The target is Far upstream element-binding protein C-terminal domain-containing protein.

Target sequence: MAGTQEKIQLLLRIAHRLNEAHVEWALGASMLLYFKGITSDFRDIDLMVADRDAECVRTILLEMGESCPSDLTPNPMYRTKTFMEFLIDSIDIDVMAGFAIVKDGKVYDCALRKEQIVEKMLLGTEVIPLQSPLLWCKYYRLMGRTEKAEMIEKAMER

Starting minibinder: QEFLSPEGVRFLIRELESEEAFVAALLLLKYMPPENVTVMDPELRELLEKYAKEIRAIPDSIRTLEELREYIEKNMPELFEDFDEYRKRKAAQ

Predicted complex (target, then binder):
């Protein structure tokens, strides 16, 4: 299984390609929280992408690795417009365009918007657009992932 | 370049492990208001603050990483020496 350093190097390669292509994207979920010092661990690289750029991102990532077989059973928790999974260097990459979460029978629009990107990270020589921990706290609560949401809330109280 | 553009966007700088990454950080600090840049490592922050006036004095004609690297080598090579010492201290931790 790939370690943290390998995942960071892969993120740098992905960021270079996405930025070179002028893709509107941001880092989300646990890798975002890791860089913000909120969690010490993460598994996947989660990329939030604008709808219009979804096919460009697919092309780029297929040049770097393999798409994963789709789940035959749709997950009812989500109504994401485009959800893609890739395996690159033994690392799972999730791409969400038109991200949407279902809670209590309601669909919450969680699509990437430019206004969400108020912070960027310089990592090596690459610029990584970041979503915020507060945004993901909201998303984790919509997903019913209370432990993750509480972890973020505790970190933000300081 | 993209990281030189956005007014009002904050930048986060984590640990820098290469000279190339350090030069990228210097270019960012040259052009961004200091209140919009967060350097997470206090030791790196102290190093960058030591040279704050020199960083702001870098000519505006310098716009690329390669140009900045050459400028530093010619005009203030001690900055790379201090960064090398910073990296050695971090590796020993």

All structures and binding outcomes here are computed predictions, untested by experiment.

The first variant makes the swap L12K in the starting design, which serves as the template until something outperforms it. With this lysine engineered in, the target is predicted to find the binder a far looser partner. Leu12, on the binder's first strand, forms backbone hydrogen bonds with target Lys120 and Leu122 and rests against Met121. The variant cannot be placed reliably on the target. Losing the hydrophobic contact may matter on this particular template, but the cause is uncertain. Leu12 stays.

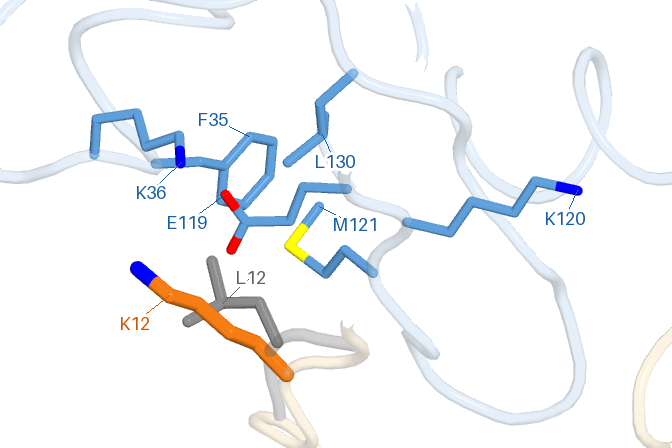
L12K, with the old side chain in gray, the new one in orange, and target residues including Glu119, Lys120 and Met121 in blue. Here and below, any dashes link polar atoms that lie close in one sampled model; the text goes by what most predictions agree on, which may be fewer bonds.

Here F3W, R10V, I13M and L28M together lower predicted binding sharply. In the template, Phe3 lies against target Val127, Ile13 and Leu28 meet target Leu122, and Arg10 forms a salt bridge with target Glu119. Valine cannot supply that charge, and the other swaps reshape the hydrophobic surface. No dependable complex emerges, so the blame cannot be apportioned, and the template stands.

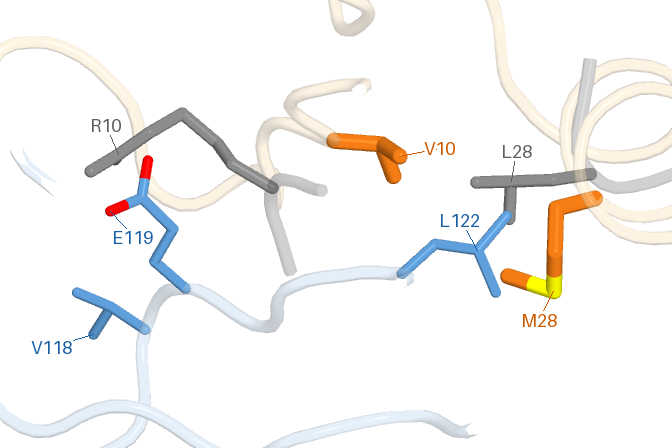
R10V and L28M, overlaid on the template's pose beside target Val118, Glu119 and Leu122.

After R10N and A21Y, modelled binding of the target deteriorates greatly. Asparagine removes the binder's positive charge opposite target Glu119, while tyrosine puts a large ring where Ala21, in the first helix, sits against target Gly124. Glycine allows a close approach, so crowding is plausible, but the variant has no trustworthy bound structure to confirm it. Neither swap is kept.

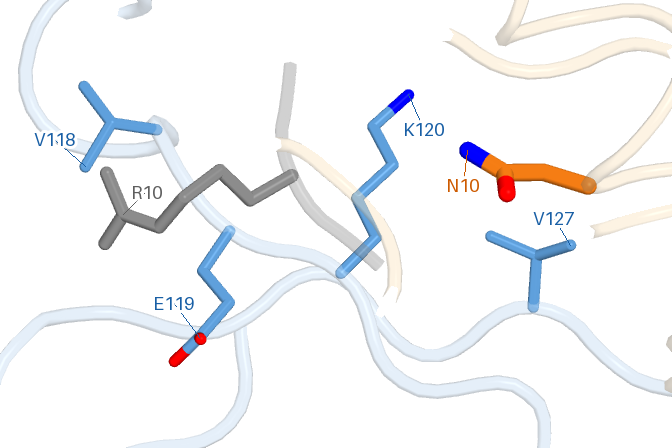
R10N, overlaid on the template's pose near target Val118, Glu119 and Lys120.

If P6E and R14V are introduced, binding is expected to improve. The binder's loop residue Pro6 only grazes target Lys120, whereas Glu6 lies against it and forms a salt bridge. On the strand, Val14 gives up the hydrogen bond from Arg14 to the backbone of target Phe35 but still contacts Phe35 and Met121. Valine favors strands and suits these nonpolar neighbors. Either swap could account for the gain, and both enter the template.

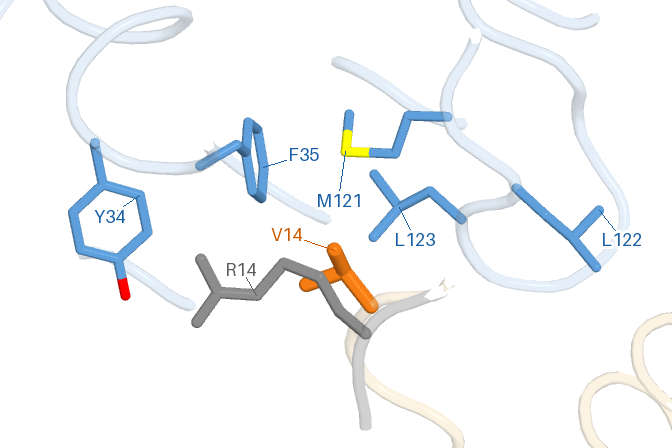
R14V among target residues including Phe35, Met121 and Leu123.

Per the model, I13V probably boosts affinity for the target. This binder strand position touches target Leu122 both before and after, so the contacts do not explain the gain. Valine keeps the branched shape of isoleucine with one carbon fewer, which may let the strand settle more comfortably. Val13 is carried forward.

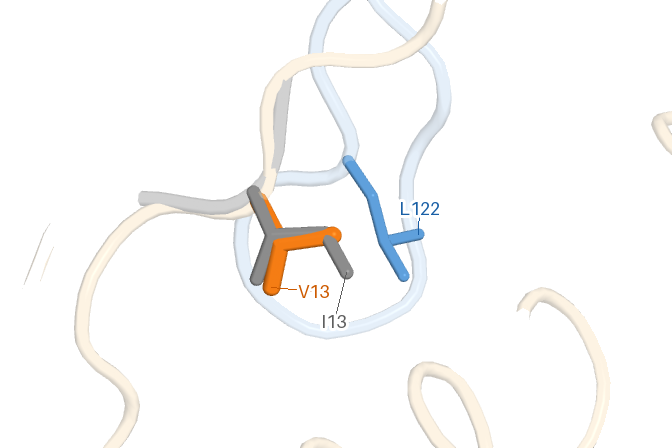
I13V beside target Leu122.

With F11L and L28Y, the predicted interaction suffers badly. The binder's Phe11 lies against target Lys120 and Val127, but leucine only skims the target strand. Tyr28 keeps the first helix in contact with target Leu122 and also reaches Val127. Elsewhere, binder Glu6, Ala24 and Leu65 lose their packing against target Lys120, Leu122 and Thr125, respectively. Moving aromatic bulk from strand to helix may disturb how the whole binder sits, and the pair is discarded.

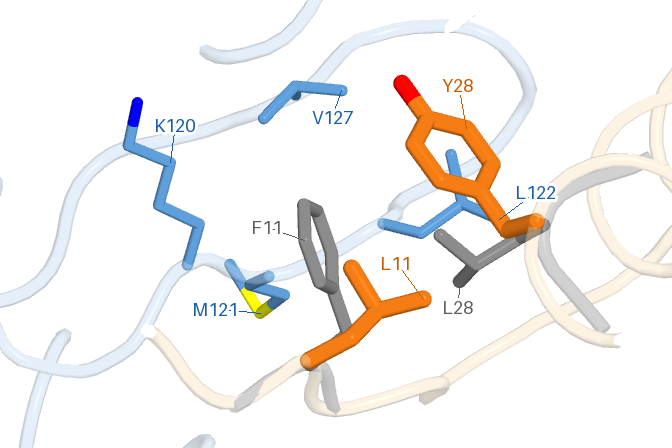
F11L and L28Y with target Lys120, Met121, Leu122 and Val127.

If L12K is engineered into the current template, the target is expected to find it an essentially unchanged partner. Lys12 preserves the backbone hydrogen bonds to target Lys120 and Leu122, although binder Arg10 loses its salt bridge with target Glu119. In this template Leu12 has no steady packing against target Met121, so there may be less to lose than in the starting design. The cost of a swap evidently depends on its background. The template keeps leucine.

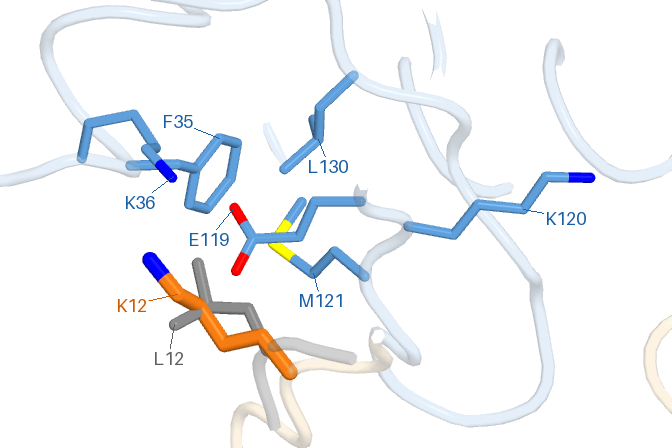
L12K on the updated template, near target Glu119, Lys120 and Met121.

Here R10Y and E20N lower computed binding steeply. The binder's Tyr10 retains the backbone hydrogen bonds to target Val118 and Lys120, but merely leans on Glu119 where arginine pairs with its charge. In the first helix, the shorter Asn20 almost loses the contact that Glu20 makes with target Thr125. Altered charge, reduced reach or both may be responsible, and neither swap is adopted.

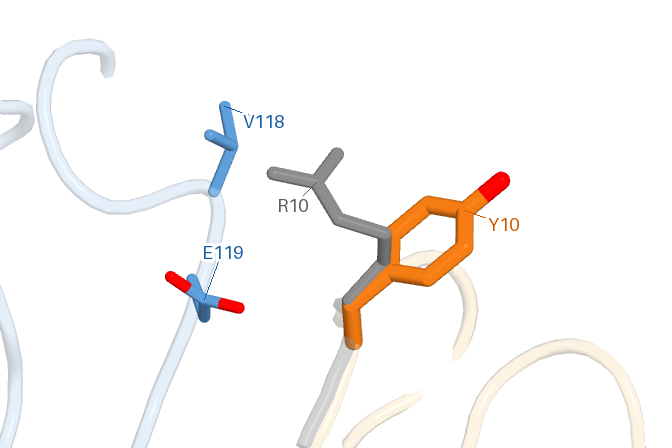
R10Y opposite target Val118 and Glu119.

After Q1S, predicted binding remains comparable. Neither glutamine nor serine at the binder's amino terminus makes lasting contact with the target, which fits an indifference to these polar side chains. The template is unchanged.

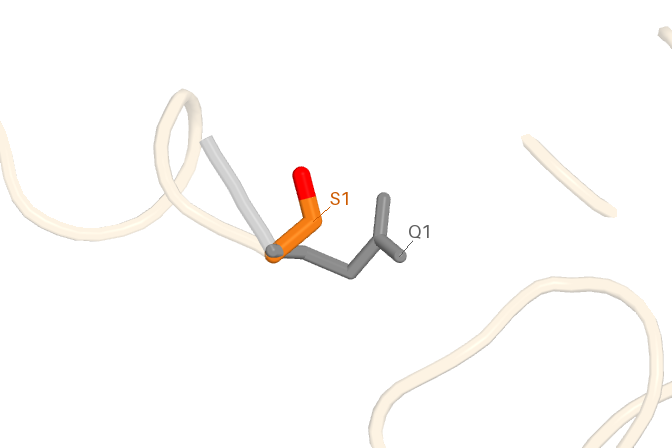
Q1S, with no target residue near enough to be drawn.

If R10K is introduced, binding is expected to stay about the same. Lys10 maintains the backbone hydrogen bonds to target Val118 and Lys120, but the salt bridge to Glu119 disappears, as does the packing of binder Glu6 against target Lys120. That particular bridge thus seems dispensable, though a positive charge near the target's glutamate may still help. Arg10 remains.

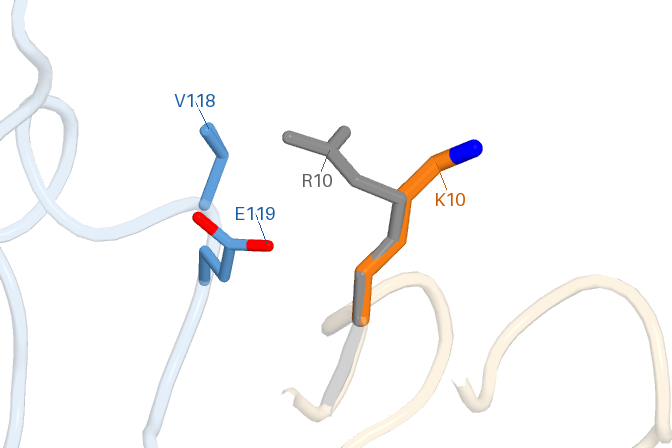
R10K opposite target Val118 and Glu119.

Per the model, E6R probably does not alter affinity. Reversing the charge in this binder loop removes the salt bridge and packing with target Lys120, and Arg6 finds no stable partner. Exposed ion pairs often contribute little because water competes for them. This suggests, without proving, that R14V supplies more of the earlier gain than P6E. The template retains Glu6.

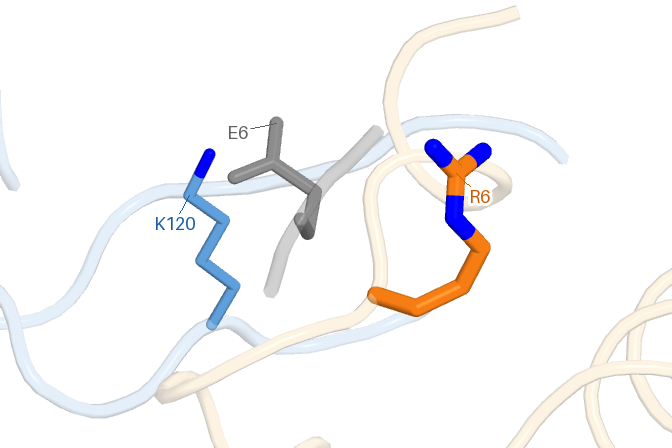
E6R near target Lys120.

When Q1S, F3L, M32H and L65I are combined, the modelled interaction benefits. The binder's Leu3 contacts target Leu122, whereas Phe3 contacts Val127. Binder Glu2 gains a salt bridge with target Lys120, and binder Phe11 leaves target Val127. Ile65, in the third helix, meets target Thr125 as leucine does, while positions 1 and 32 have no persistent contact before or after. A repacked amino-terminal loop is a plausible explanation, but no single swap can be credited. All four join the template.

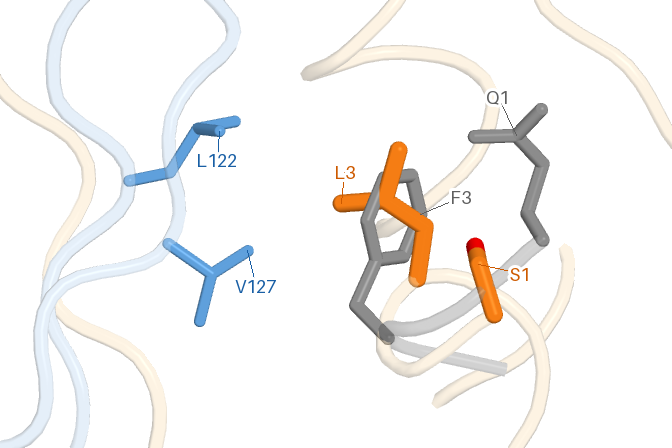
F3L and Q1S, with target Leu122 and Val127.

With V14I and A21D engineered in, the target is predicted to find the binder a much looser partner. The contacts reveal little. Like Val14 in this template, Ile14 touches target Phe35, Met121 and Leu123 and forms a backbone hydrogen bond with Leu122. Asp21 still meets target Gly124, and binder Leu12 even gains contact with target Glu119. A carboxylate pressed against the glycine may shed water without gaining a partner, though the extra bulk of isoleucine could also contribute. Both swaps are dropped.

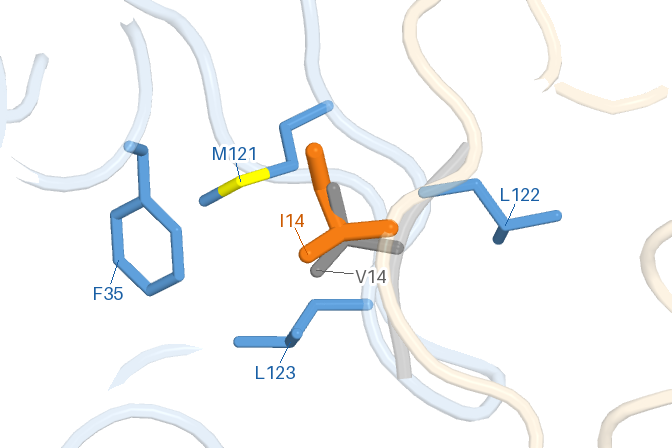
V14I among target Phe35, Met121, Leu122 and Leu123.

Here R10N, V14Y, E15M and A21H lower predicted binding drastically. The binder loses its charge opposite target Glu119, and rings replace the compact side chains facing target Met121 and Gly124. Methionine also replaces the loop glutamate that lies against target Leu123. Crowding is a reasonable guess, but no convincing bound arrangement is found, and the template stays as it is.

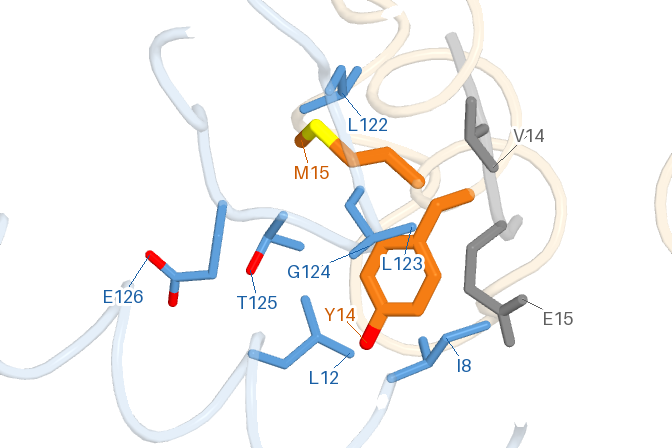
V14Y and E15M, overlaid on the template's pose near target residues including Ile8, Leu122, Leu123 and Gly124.

After S5E, E6R, G8N and F11Y, computed binding remains comparable. None of the new binder loop residues holds on to the target, so the Glu6 salt bridge to target Lys120 and the faint contact of Gly8 with target Val118 are lost at little apparent cost. Tyr11 rests against target Lys120 as phenylalanine does, suggesting that either aromatic ring serves. These swaps are not carried forward.

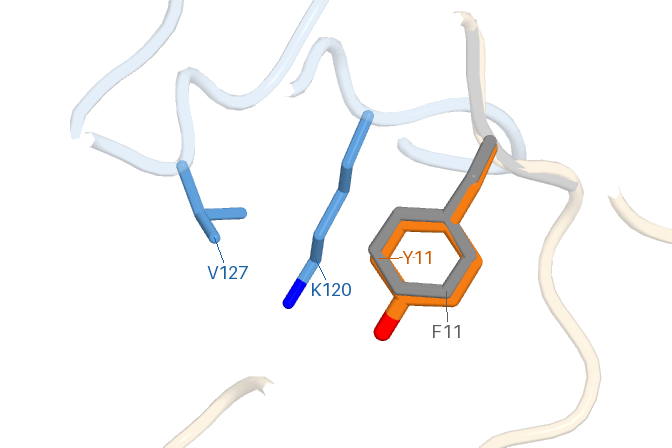
F11Y with target Lys120 and Val127.

If E15G is introduced, predicted binding stays about the same. Glu15, just beyond the binder's strand, lies against target Leu123, while glycine only brushes Gly124. The glutamate's contact appears to add little, perhaps because binder Val14 already touches the same leucine. The template keeps Glu15.

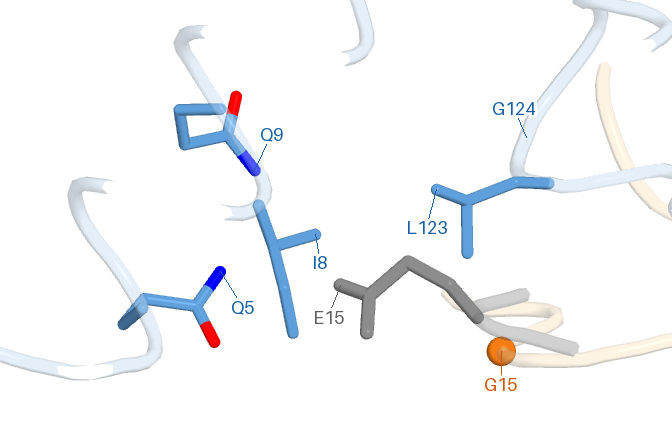
E15G near target residues including Ile8, Leu123 and Gly124.

Per the model, E6R, G8N, E20D and A21E together probably lower affinity by a wide margin. Arg6 and Asn8 again make no lasting contact, and their earlier tolerance points toward the helix swaps. Asp20 scarcely reaches target Thr125, and Glu21 brings a charge against target Gly124. Binder Val14 loses both its contact with target Phe35 and its backbone hydrogen bond to Leu122, as though that end of the strand were pried away. New contacts, a salt bridge from binder Glu7 to target Lys120 and packing of binder Val9 against target Val118, do not compensate. The variant is set aside.

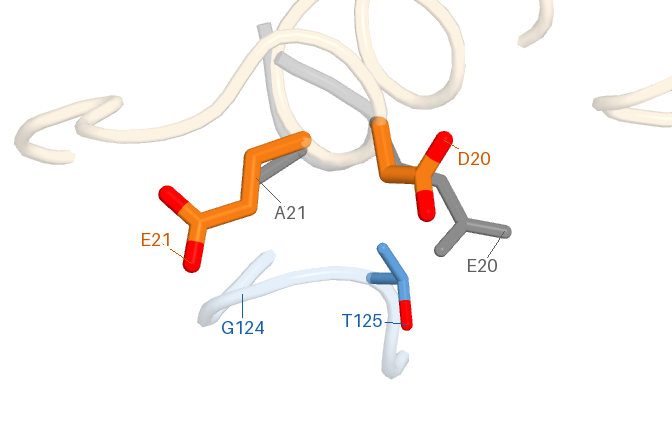
A21E and E20D beside target Gly124 and Thr125.

With E2T, R10T, F11E and V14M, the predicted interaction suffers severely. The threonines remove the binder charges that pair with target Lys120 and Glu119. Glu11 takes away the ring lying against target Lys120, and Met14 puts a longer, more flexible chain where valine meets target Phe35, Met121 and Leu123. The variant has no reliable placement, so these possible causes cannot be separated, and none of the swaps is kept.

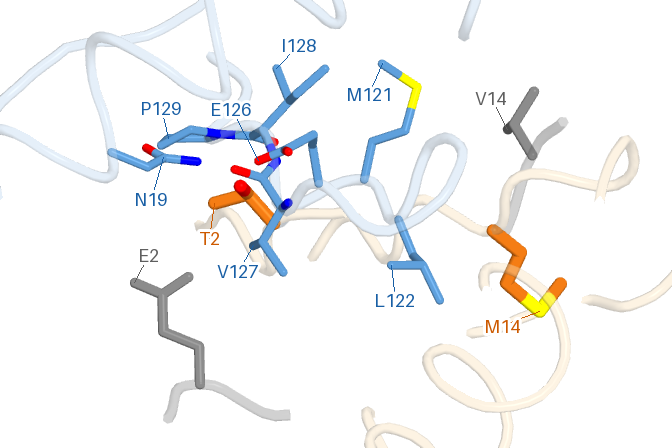
V14M and E2T, overlaid on the template's pose near target residues including Met121, Leu122 and Val127.

The best design overall carries Q1S, F3L, P6E, I13V, R14V, M32H and L65I. It is predicted to bind far better than the starting design, with a confidently modelled interface.

Final sequence: SELLSEEGVRFLVVELESEEAFVAALLLLKYHPPENVTVMDPELRELLEKYAKEIRAIPDSIRTIEELREYIEKNMPELFEDFDEYRKRKAAQ

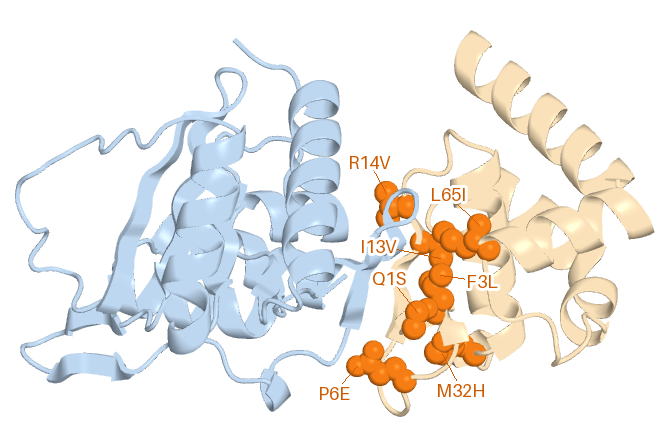
The final complex, with the target in pale blue, the binder in pale orange, and side chains that differ from the start as orange spheres.

The predictions favor a binder that pairs a strand with the target's backbone, using binder positions 10, 12 and 14 to hydrogen bond with target Val118, Lys120 and Leu122. Along that strand, the better designs have arginine or lysine at 10, an aromatic ring at 11, and valine at 13 and 14, with Val14 facing the hydrophobic patch of target Phe35, Met121 and Leu123. Leucine is the safer choice at 12, since tolerance of lysine depends on the template. Around the strand, nonpolar Leu3, Ala24 and Leu28 cover target Leu122, Glu20 and Ile65 meet target Thr125, and small Ala21 fits against target Gly124. Binder loop positions 1, 5, 6, 8 and 15 tolerate the changes tried.

The predictions argue against bulk or negative charge at binder position 21, an uncharged residue at 10, loss of the ring at 11, and a shorter side chain at 20. Replacing Val14 or Leu28 with longer or bulkier residues also looks risky. Each of these cautions is an inference from variants carrying several swaps at once.